# Designing a nanobody against universal stress protein MSMEG_4207

The target is universal stress protein MSMEG_4207, from Actinomycetota.

Target sequence: MIVVGYSADPFGRAAVEHGIEEAKRRDTGLLVINATAGDAYVDARFARSGEVHDVEAHLQDSGVPFEIRQPVGVDATEELLTAMDSPDAELLVIGIRHRNPVGKLLLGSVAQRLLLECPKPVLAVKPHGF

Starting nanobody, numbered sequentially along the chain: QVQLQESGGGLVQAGGSLRLSCAASGQTLSRYDVGWFRQAPGKEREFVALILGSNGSTYYADSVQGRFTISRDNAETTVYLQMNSLKPEDTAVYYCAASGNGISKRAEGYDYWGQGTQVTVSS

Predicted structure:
Amino acid sequence: MIVVGYSADPFGRAAVEHGIEEAKRRDTGLLVINATAGDAYVDARFARSGEVHDVEAHLQDSGVPFEIRQPVGVDATEELLTAMDSPDAELLVIGIRHRNPVGKLLLGSVAQRLLLECPKPVLAVKPHGF
Amino acid sequence: QVQLQESGGGLVQAGGSLRLSCAASGQTLSRYDVGWFRQAPGKEREFVALILGSNGSTYYADSVQGRFTISRDNAETTVYLQMNSLKPEDTAVYYCAASGNGISKRAEGYDYWGQGTQVTVSS
Repeated sequence: MIVVGYSADPFGRAAVEHGIEEAKRRDTGLLVINATAGDAYVDARFARSGEVHDVEAHLQDSGVPFEIRQPVGVDATEELLTAMDSPDAELLVIGIRHRNPVGKLLLGSVAQRLLLECPKPVLAVKPHGF
Repeated sequence: QVQLQESGGGLVQAGGSLRLSCAASGQTLSRYDVGWFRQAPGKEREFVALILGSNGSTYYADSVQGRFTISRDNAETTVYLQMNSLKPEDTAVYYCAASGNGISKRAEGYDYWGQGTQVTVSS
């Protein structure tokens, strides 16, 4: 199983696209966890209902077996690490920015925690133009 | 611990149909991803079909797409594999498998296995 940390941005889309490719290569499924937790998830629920539909349609078209989890009121890092505890989980895919808005190389706190705390391989991906 | 039992195998002519059943003793299959696998003599066990416990979505190997249908009964105690338009190449032992830990099309992703049921398709 490939676990994907999804967010409603180019980084989350890149993570899903790479997750699909890895699941096809490994003949396995995807668990997509919406990493935008708490109030952002609830506030984006009306606008994100359309975006979650678009991601779901893309996943359906891929032919890869998948589940989308949209945890509410929980720490996204903890949810991703808990999913990676599964014996069938073999890869975590996340999107990262190589530069913050001021041009410095900076990992976000979520990405840093996942890279340091996940006991299994992590694939960090960058969308083109970022 | 889940114990799985397959049934419905047998001999059938090419172009015919069979329906396999997979039942768990002592519990429902509602929380499990349930897969069908098959193994012909001298070959590795191959993926046939999958139904997800979370949402009931179904997936098929390319070789059976459009001919086989995986489903679950309303009580969620039995998973079926409806096999139509059978070919001699479908001859194998068919295994039911269940996973509570993750989504996979590989046999290694499944924790619980039935003993298998023979399907023989004659030309």

Every structure and every change in binding described here is a computed prediction, not a measurement.

## Mutant 1: G102→K

Q: The starting nanobody is our template, meaning the best design so far. Its G102, in CDR3, only grazes target M1, S86 and D88. What does lysine do here?

A: The mutant is predicted to bind far more weakly, so the template stands. No reliable bound structure emerges. The loop may lack room for a long side chain, or may need glycine's backbone flexibility.

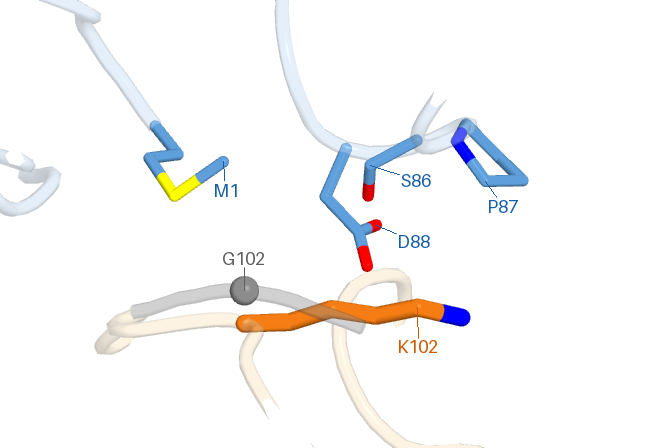
G102→K near target M1, S86, P87 and D88, with the old side chain gray, the new one orange and target residues blue. Here and below, any dashes link polar atoms that lie close in one sampled model; only those that persist from model to model count as bonds in the text.

## Mutant 2: D33→N

Q: Binder D33, in CDR1, makes no lasting contact with the target. What happens when its acid becomes a neutral amide?

A: Predicted binding is greatly improved, and D33→N enters the template. N33 makes no lasting contact either, but CDR3 adjusts. The backbone of binder G102 gains a hydrogen bond to target D88, binder I103 trades contact with target F66 for M1, and binder N101 lets go of target S86 and P87. These shifts do not clearly explain so large a gain; removing the charge may help CDR3 settle.

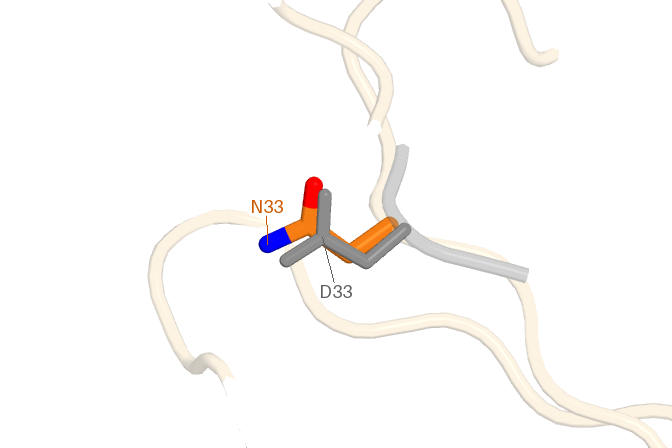
D33→N, with no target residue close enough to be drawn.

## Mutant 3: G102→F

Q: Binder G102 now hydrogen-bonds to target D88 through its backbone. How does phenylalanine fare at this CDR3 position?

A: It is predicted to diminish binding sharply, and glycine stays. The mutant cannot be placed on the target with confidence. A rigid ring plausibly crowds a stretch of loop whose backbone lies close to the target.

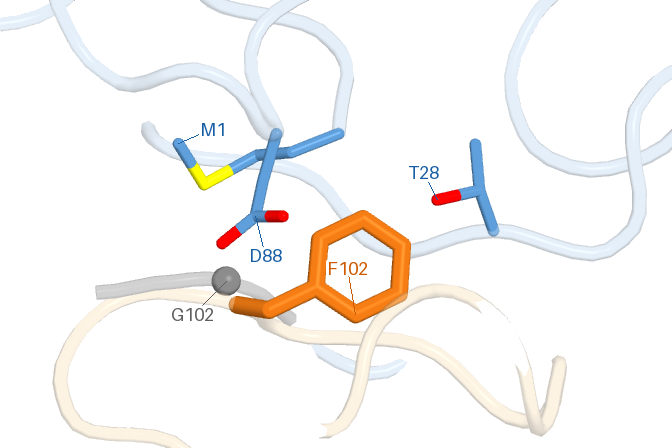
G102→F beside target M1, T28 and D88.

## Mutant 4: G102→M

Q: Methionine is flexible and unbranched. What follows when it replaces binder G102, whose backbone bonds to target D88?

A: This mutant is far inferior by the score and is set aside. M102 rests against target M1 and D88, but the backbone hydrogen bond is gone. Charged, aromatic and flexible side chains have all fared poorly, suggesting that glycine's small size or backbone freedom is what matters.

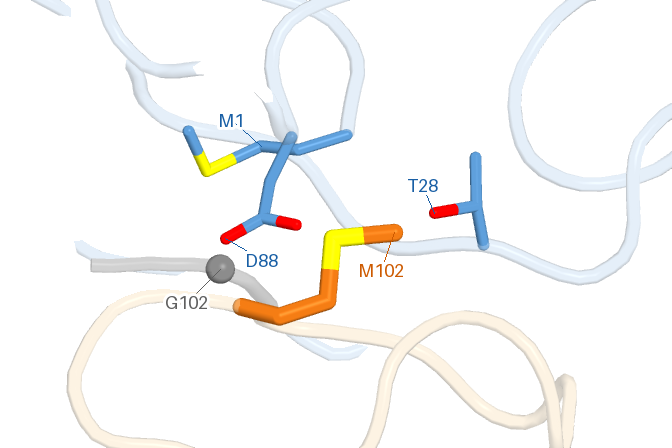
G102→M beside target M1, T28 and D88.

## Mutant 5: Y59→S

Q: Binder Y59, in CDR2, lies against target V64 and P65 and hydrogen-bonds to the backbone of F66. What is the effect of serine, which has a hydroxyl but no ring?

A: Predicted binding is greatly reduced, and the template keeps Y59. The modelled complex is too uncertain to show contacts. Serine is probably too short to cover the nonpolar patch or reach the target backbone.

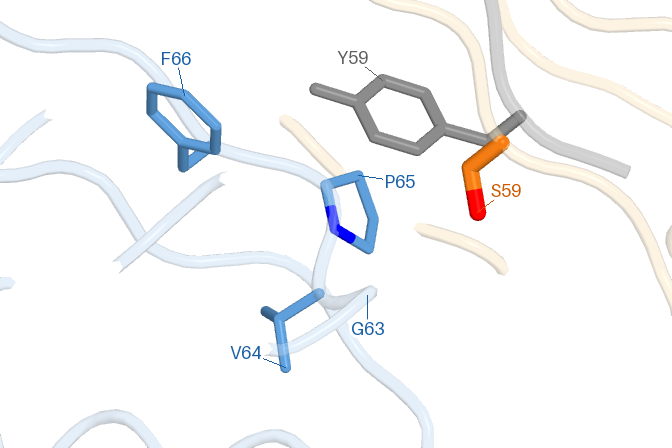
Y59→S with target G63, V64, P65 and F66.

## Mutant 6: S99→L

Q: In the template, S99 of CDR3 only brushes target D88. What does the larger, nonpolar leucine do?

A: The mutant is predicted to bind more tightly and becomes the template. L99 itself still makes only glancing contact. Elsewhere, binder N101 packs against target S86 and regains its backbone hydrogen bond there, while binder I103 returns to target F66. Binder G102 loses its bond to target D88, but binder D111 no longer holds a negative charge near that acid. The benefit is probably indirect, through a reseated loop and less repulsion.

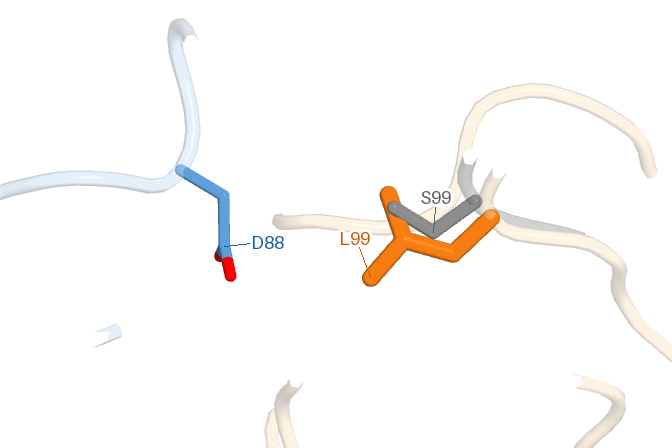
S99→L next to target D88.

## Mutant 7: N101→D

Q: Binder N101, in CDR3, touches target S86 and hydrogen-bonds to it through the binder backbone. How does the similarly shaped but negative aspartate compare?

A: Predicted binding is essentially unchanged, so N101 remains. D101 makes the same contacts, as might be expected when the hydrogen bond does not involve the side chain being replaced.

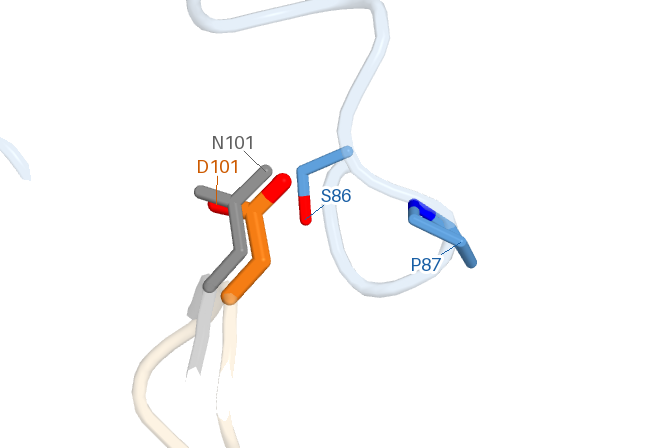
N101→D alongside target S86 and P87.

## Mutant 8: Y59→V

Q: Binder Y59 covers target V64 and P65 and bonds to the F66 backbone. What happens with valine, a compact hydrophobic residue, in this CDR2 position?

A: The mutation is predicted to diminish binding severely and is not kept. No dependable pose is found. Hydrophobicity alone seems insufficient, since valine lacks tyrosine's reach, flat face and hydroxyl.

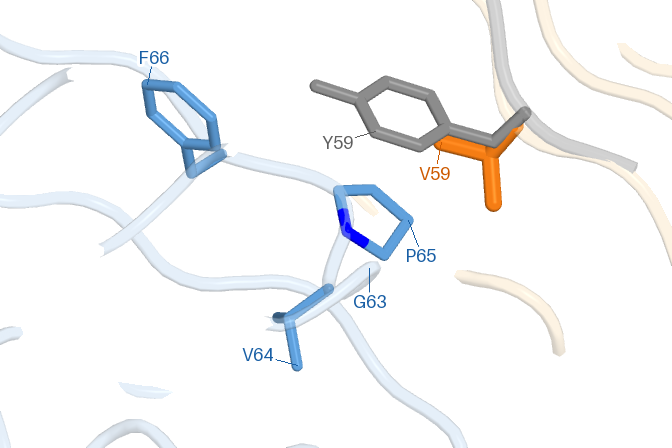
Y59→V laid onto the template's pose, with target G63, V64, P65 and F66.

## Mutant 9: G100→A

Q: Binder G100, in CDR3, has no persistent target contact. What does adding a methyl group change?

A: The mutant is about level by the score, and the template stays. A100 makes no persistent contact either. The salt bridge from binder K105 to target D27 disappears without evident cost, hinting that it contributes little by itself.

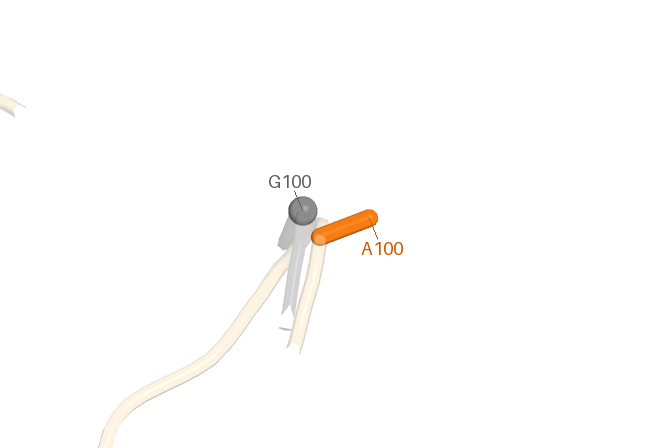
G100→A, with no target residue near enough to show.

## Mutant 10: L99→I

Q: Binder L99, in CDR3, lightly touches target D88. How does its isomer isoleucine, which branches nearer the backbone, perform?

A: Predicted binding is about the same, and leucine is retained. I99 packs more fully against target D88, but a hydrocarbon probably gains little from touching a charged residue.

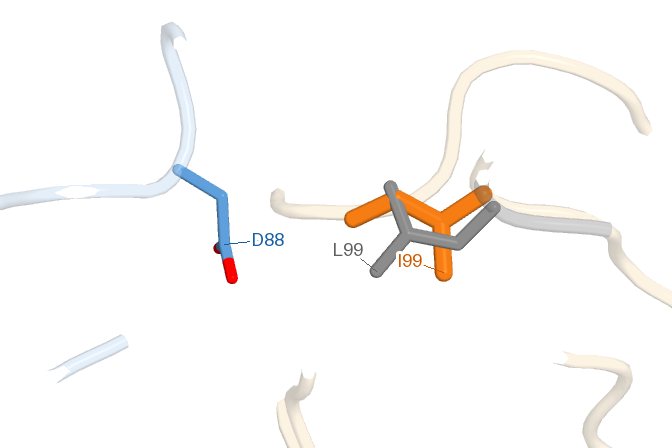
L99→I next to target D88.

## Mutant 11: I103→M

Q: Binder I103, in CDR3, nestles against target G29, P65, F66 and E67. Its backbone hydrogen-bonds to target T28, D88 and the backbone of G29. What does the longer methionine do?

A: This mutant is predicted to bind more weakly, so I103 stays. M103 keeps the packing partners and also reaches target M1, L30 and L31, but loses the bond to T28. The salt bridge from binder K105 to target D27 goes too, although G100→A tolerates that loss. Isoleucine's compact branch may seat the backbone better, outweighing methionine's wider contact.

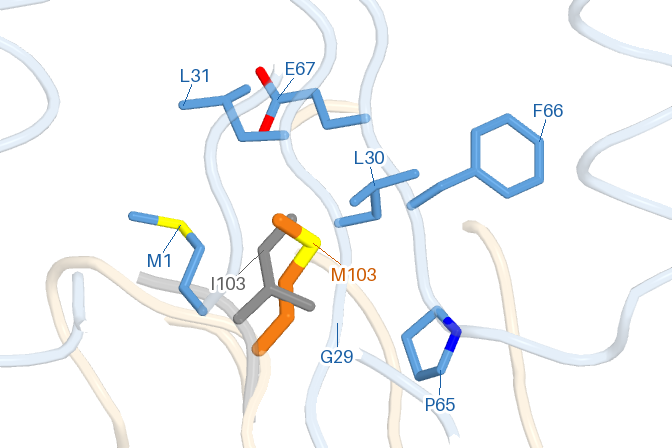
I103→M among target M1, G29, L30, L31, P65, F66 and E67.

## Mutant 12: S104→N

Q: Binder S104, in CDR3, skims target T28, G29 and D88. What comes of replacing its hydroxyl with asparagine's amide?

A: The mutation is predicted to boost binding and joins the template. N104 packs against target T28 and D88 and hydrogen-bonds to both. The amide reaches farther and can donate and accept hydrogen bonds, which probably lets it span these polar residues on separate target loops.

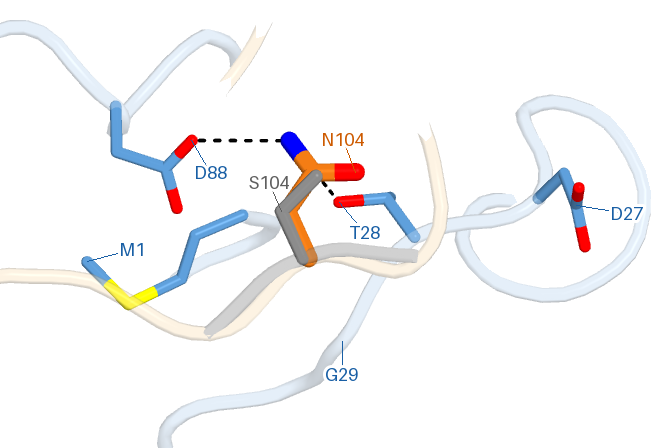
S104→N with target M1, D27, T28, G29 and D88.

## Mutant 13: K105→Y

Q: Binder K105, in CDR3, lies along target D27 and P65 and forms a salt bridge with D27. How does tyrosine fare in its place?

A: Predicted binding is much reduced, and lysine is kept. The mutant has no trustworthy bound pose. Tyrosine cannot form the salt bridge, but G100→A loses that bridge harmlessly, so the ring's bulk or the complete removal of positive charge may matter more.

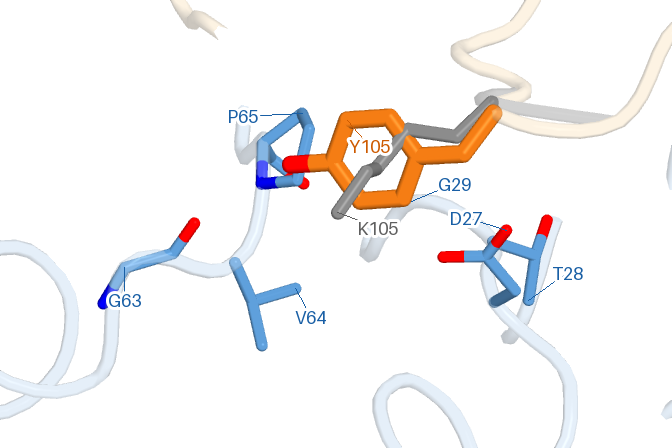
K105→Y laid onto the template's pose, with target D27, T28, G29, G63, V64 and P65.

## Mutant 14: L99→I

Q: With N104 in the template, binder L99 now packs against target D88. What does isoleucine do in this version of CDR3?

A: Predicted binding is again effectively unchanged, and L99 stays. I99 makes the same contact, suggesting that the exact branching of this nonpolar side chain is unimportant.

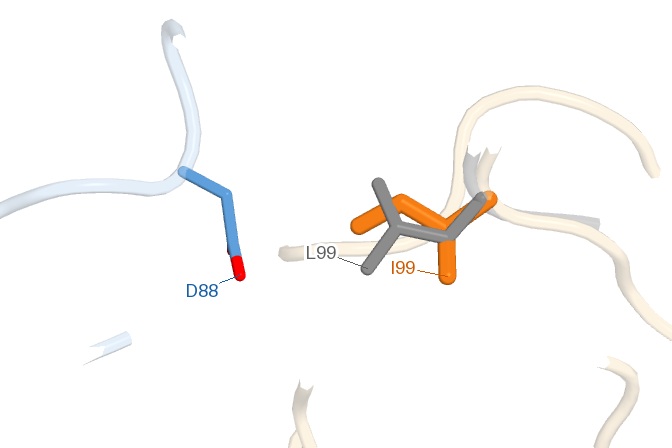
L99→I beside target D88.

## Mutant 15: L52→A

Q: Binder L52, in CDR2, has only marginal contact with target F66. What happens when it is trimmed to alanine?

A: The mutant is predicted to bind far more weakly and is dropped. Its placement on the target is uncertain, and leucine's slight contact does not explain the loss. L52 may instead brace the nanobody's own binding loops.

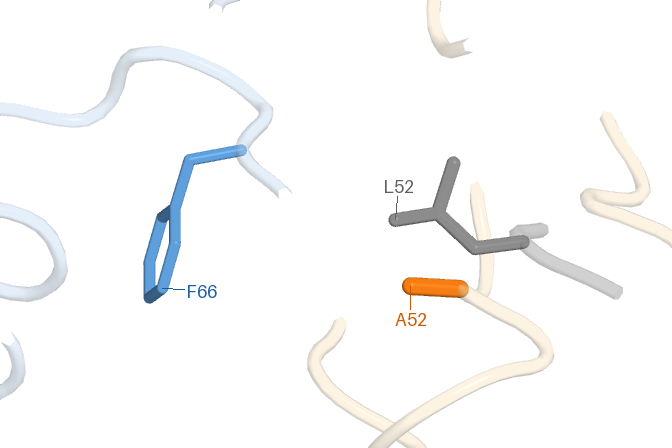
L52→A near target F66.

## Mutant 16: Y59→L

Q: Binder Y59 rests on target V64 and P65 and bonds to the F66 backbone. How does leucine, longer than valine, serve at this CDR2 site?

A: It is far inferior by the score, so tyrosine remains. No convincing complex is modelled. Taken together, serine, valine and leucine suggest a need for the ring, its far-reaching hydroxyl or both; these mutants do not separate the two.

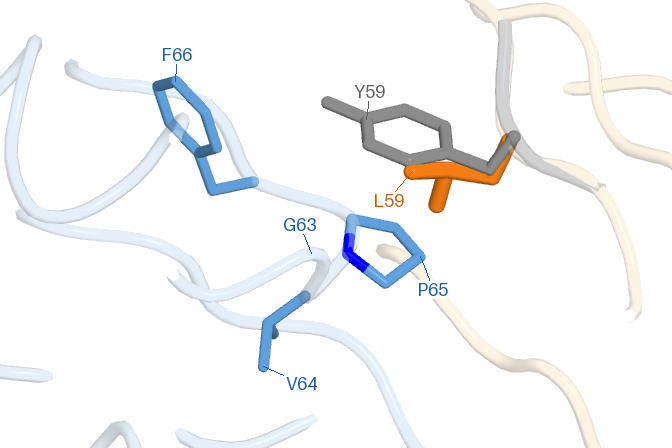
Y59→L laid onto the template's pose, with target G63, V64, P65 and F66.

## The resulting design: D33→N + S99→L + S104→N

The best design overall is mutant 12, carrying D33→N + S99→L + S104→N. It is predicted to bind far more tightly than the starting nanobody, and its interface is modelled with confidence.

Final sequence: QVQLQESGGGLVQAGGSLRLSCAASGQTLSRYNVGWFRQAPGKEREFVALILGSNGSTYYADSVQGRFTISRDNAETTVYLQMNSLKPEDTAVYYCAALGNGINKRAEGYDYWGQGTQVTVSS

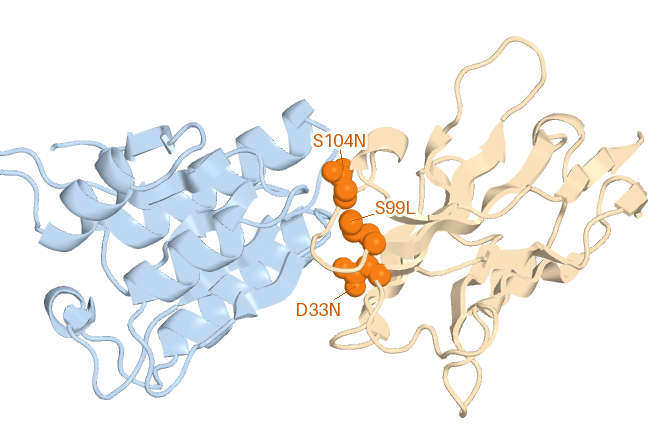
The whole final complex, with the target pale blue, the binder pale orange and the side chains from D33→N + S99→L + S104→N as orange spheres.

## What this target wants from a binder

The predictions favor nonpolar cover around target V64, P65 and F66. Binder Y59 supplies a ring and a hydrogen bond, binder L50 rests on target P65, and binder I103 combines compact packing with backbone bonds to target T28, G29 and D88.

The neighboring polar surface appears to suit hydrogen-bonding and positive side chains. Binder N104 spans target T28 and D88, and binder K105 pairs with target D27. Binder R106 forms a salt bridge with target E90 and bonds to the backbone at R26 and D27, although it is untested by mutation, as is binder L50.

Binder positions with little direct contact matter too. The predictions favor asparagine over aspartate at 33, leucine over alanine at 52, and leucine or isoleucine at 99, while tolerating alanine at 100 and aspartate at 101. They argue against large side chains at 102, smaller nonaromatic ones at 59, methionine at 103 and tyrosine at 105.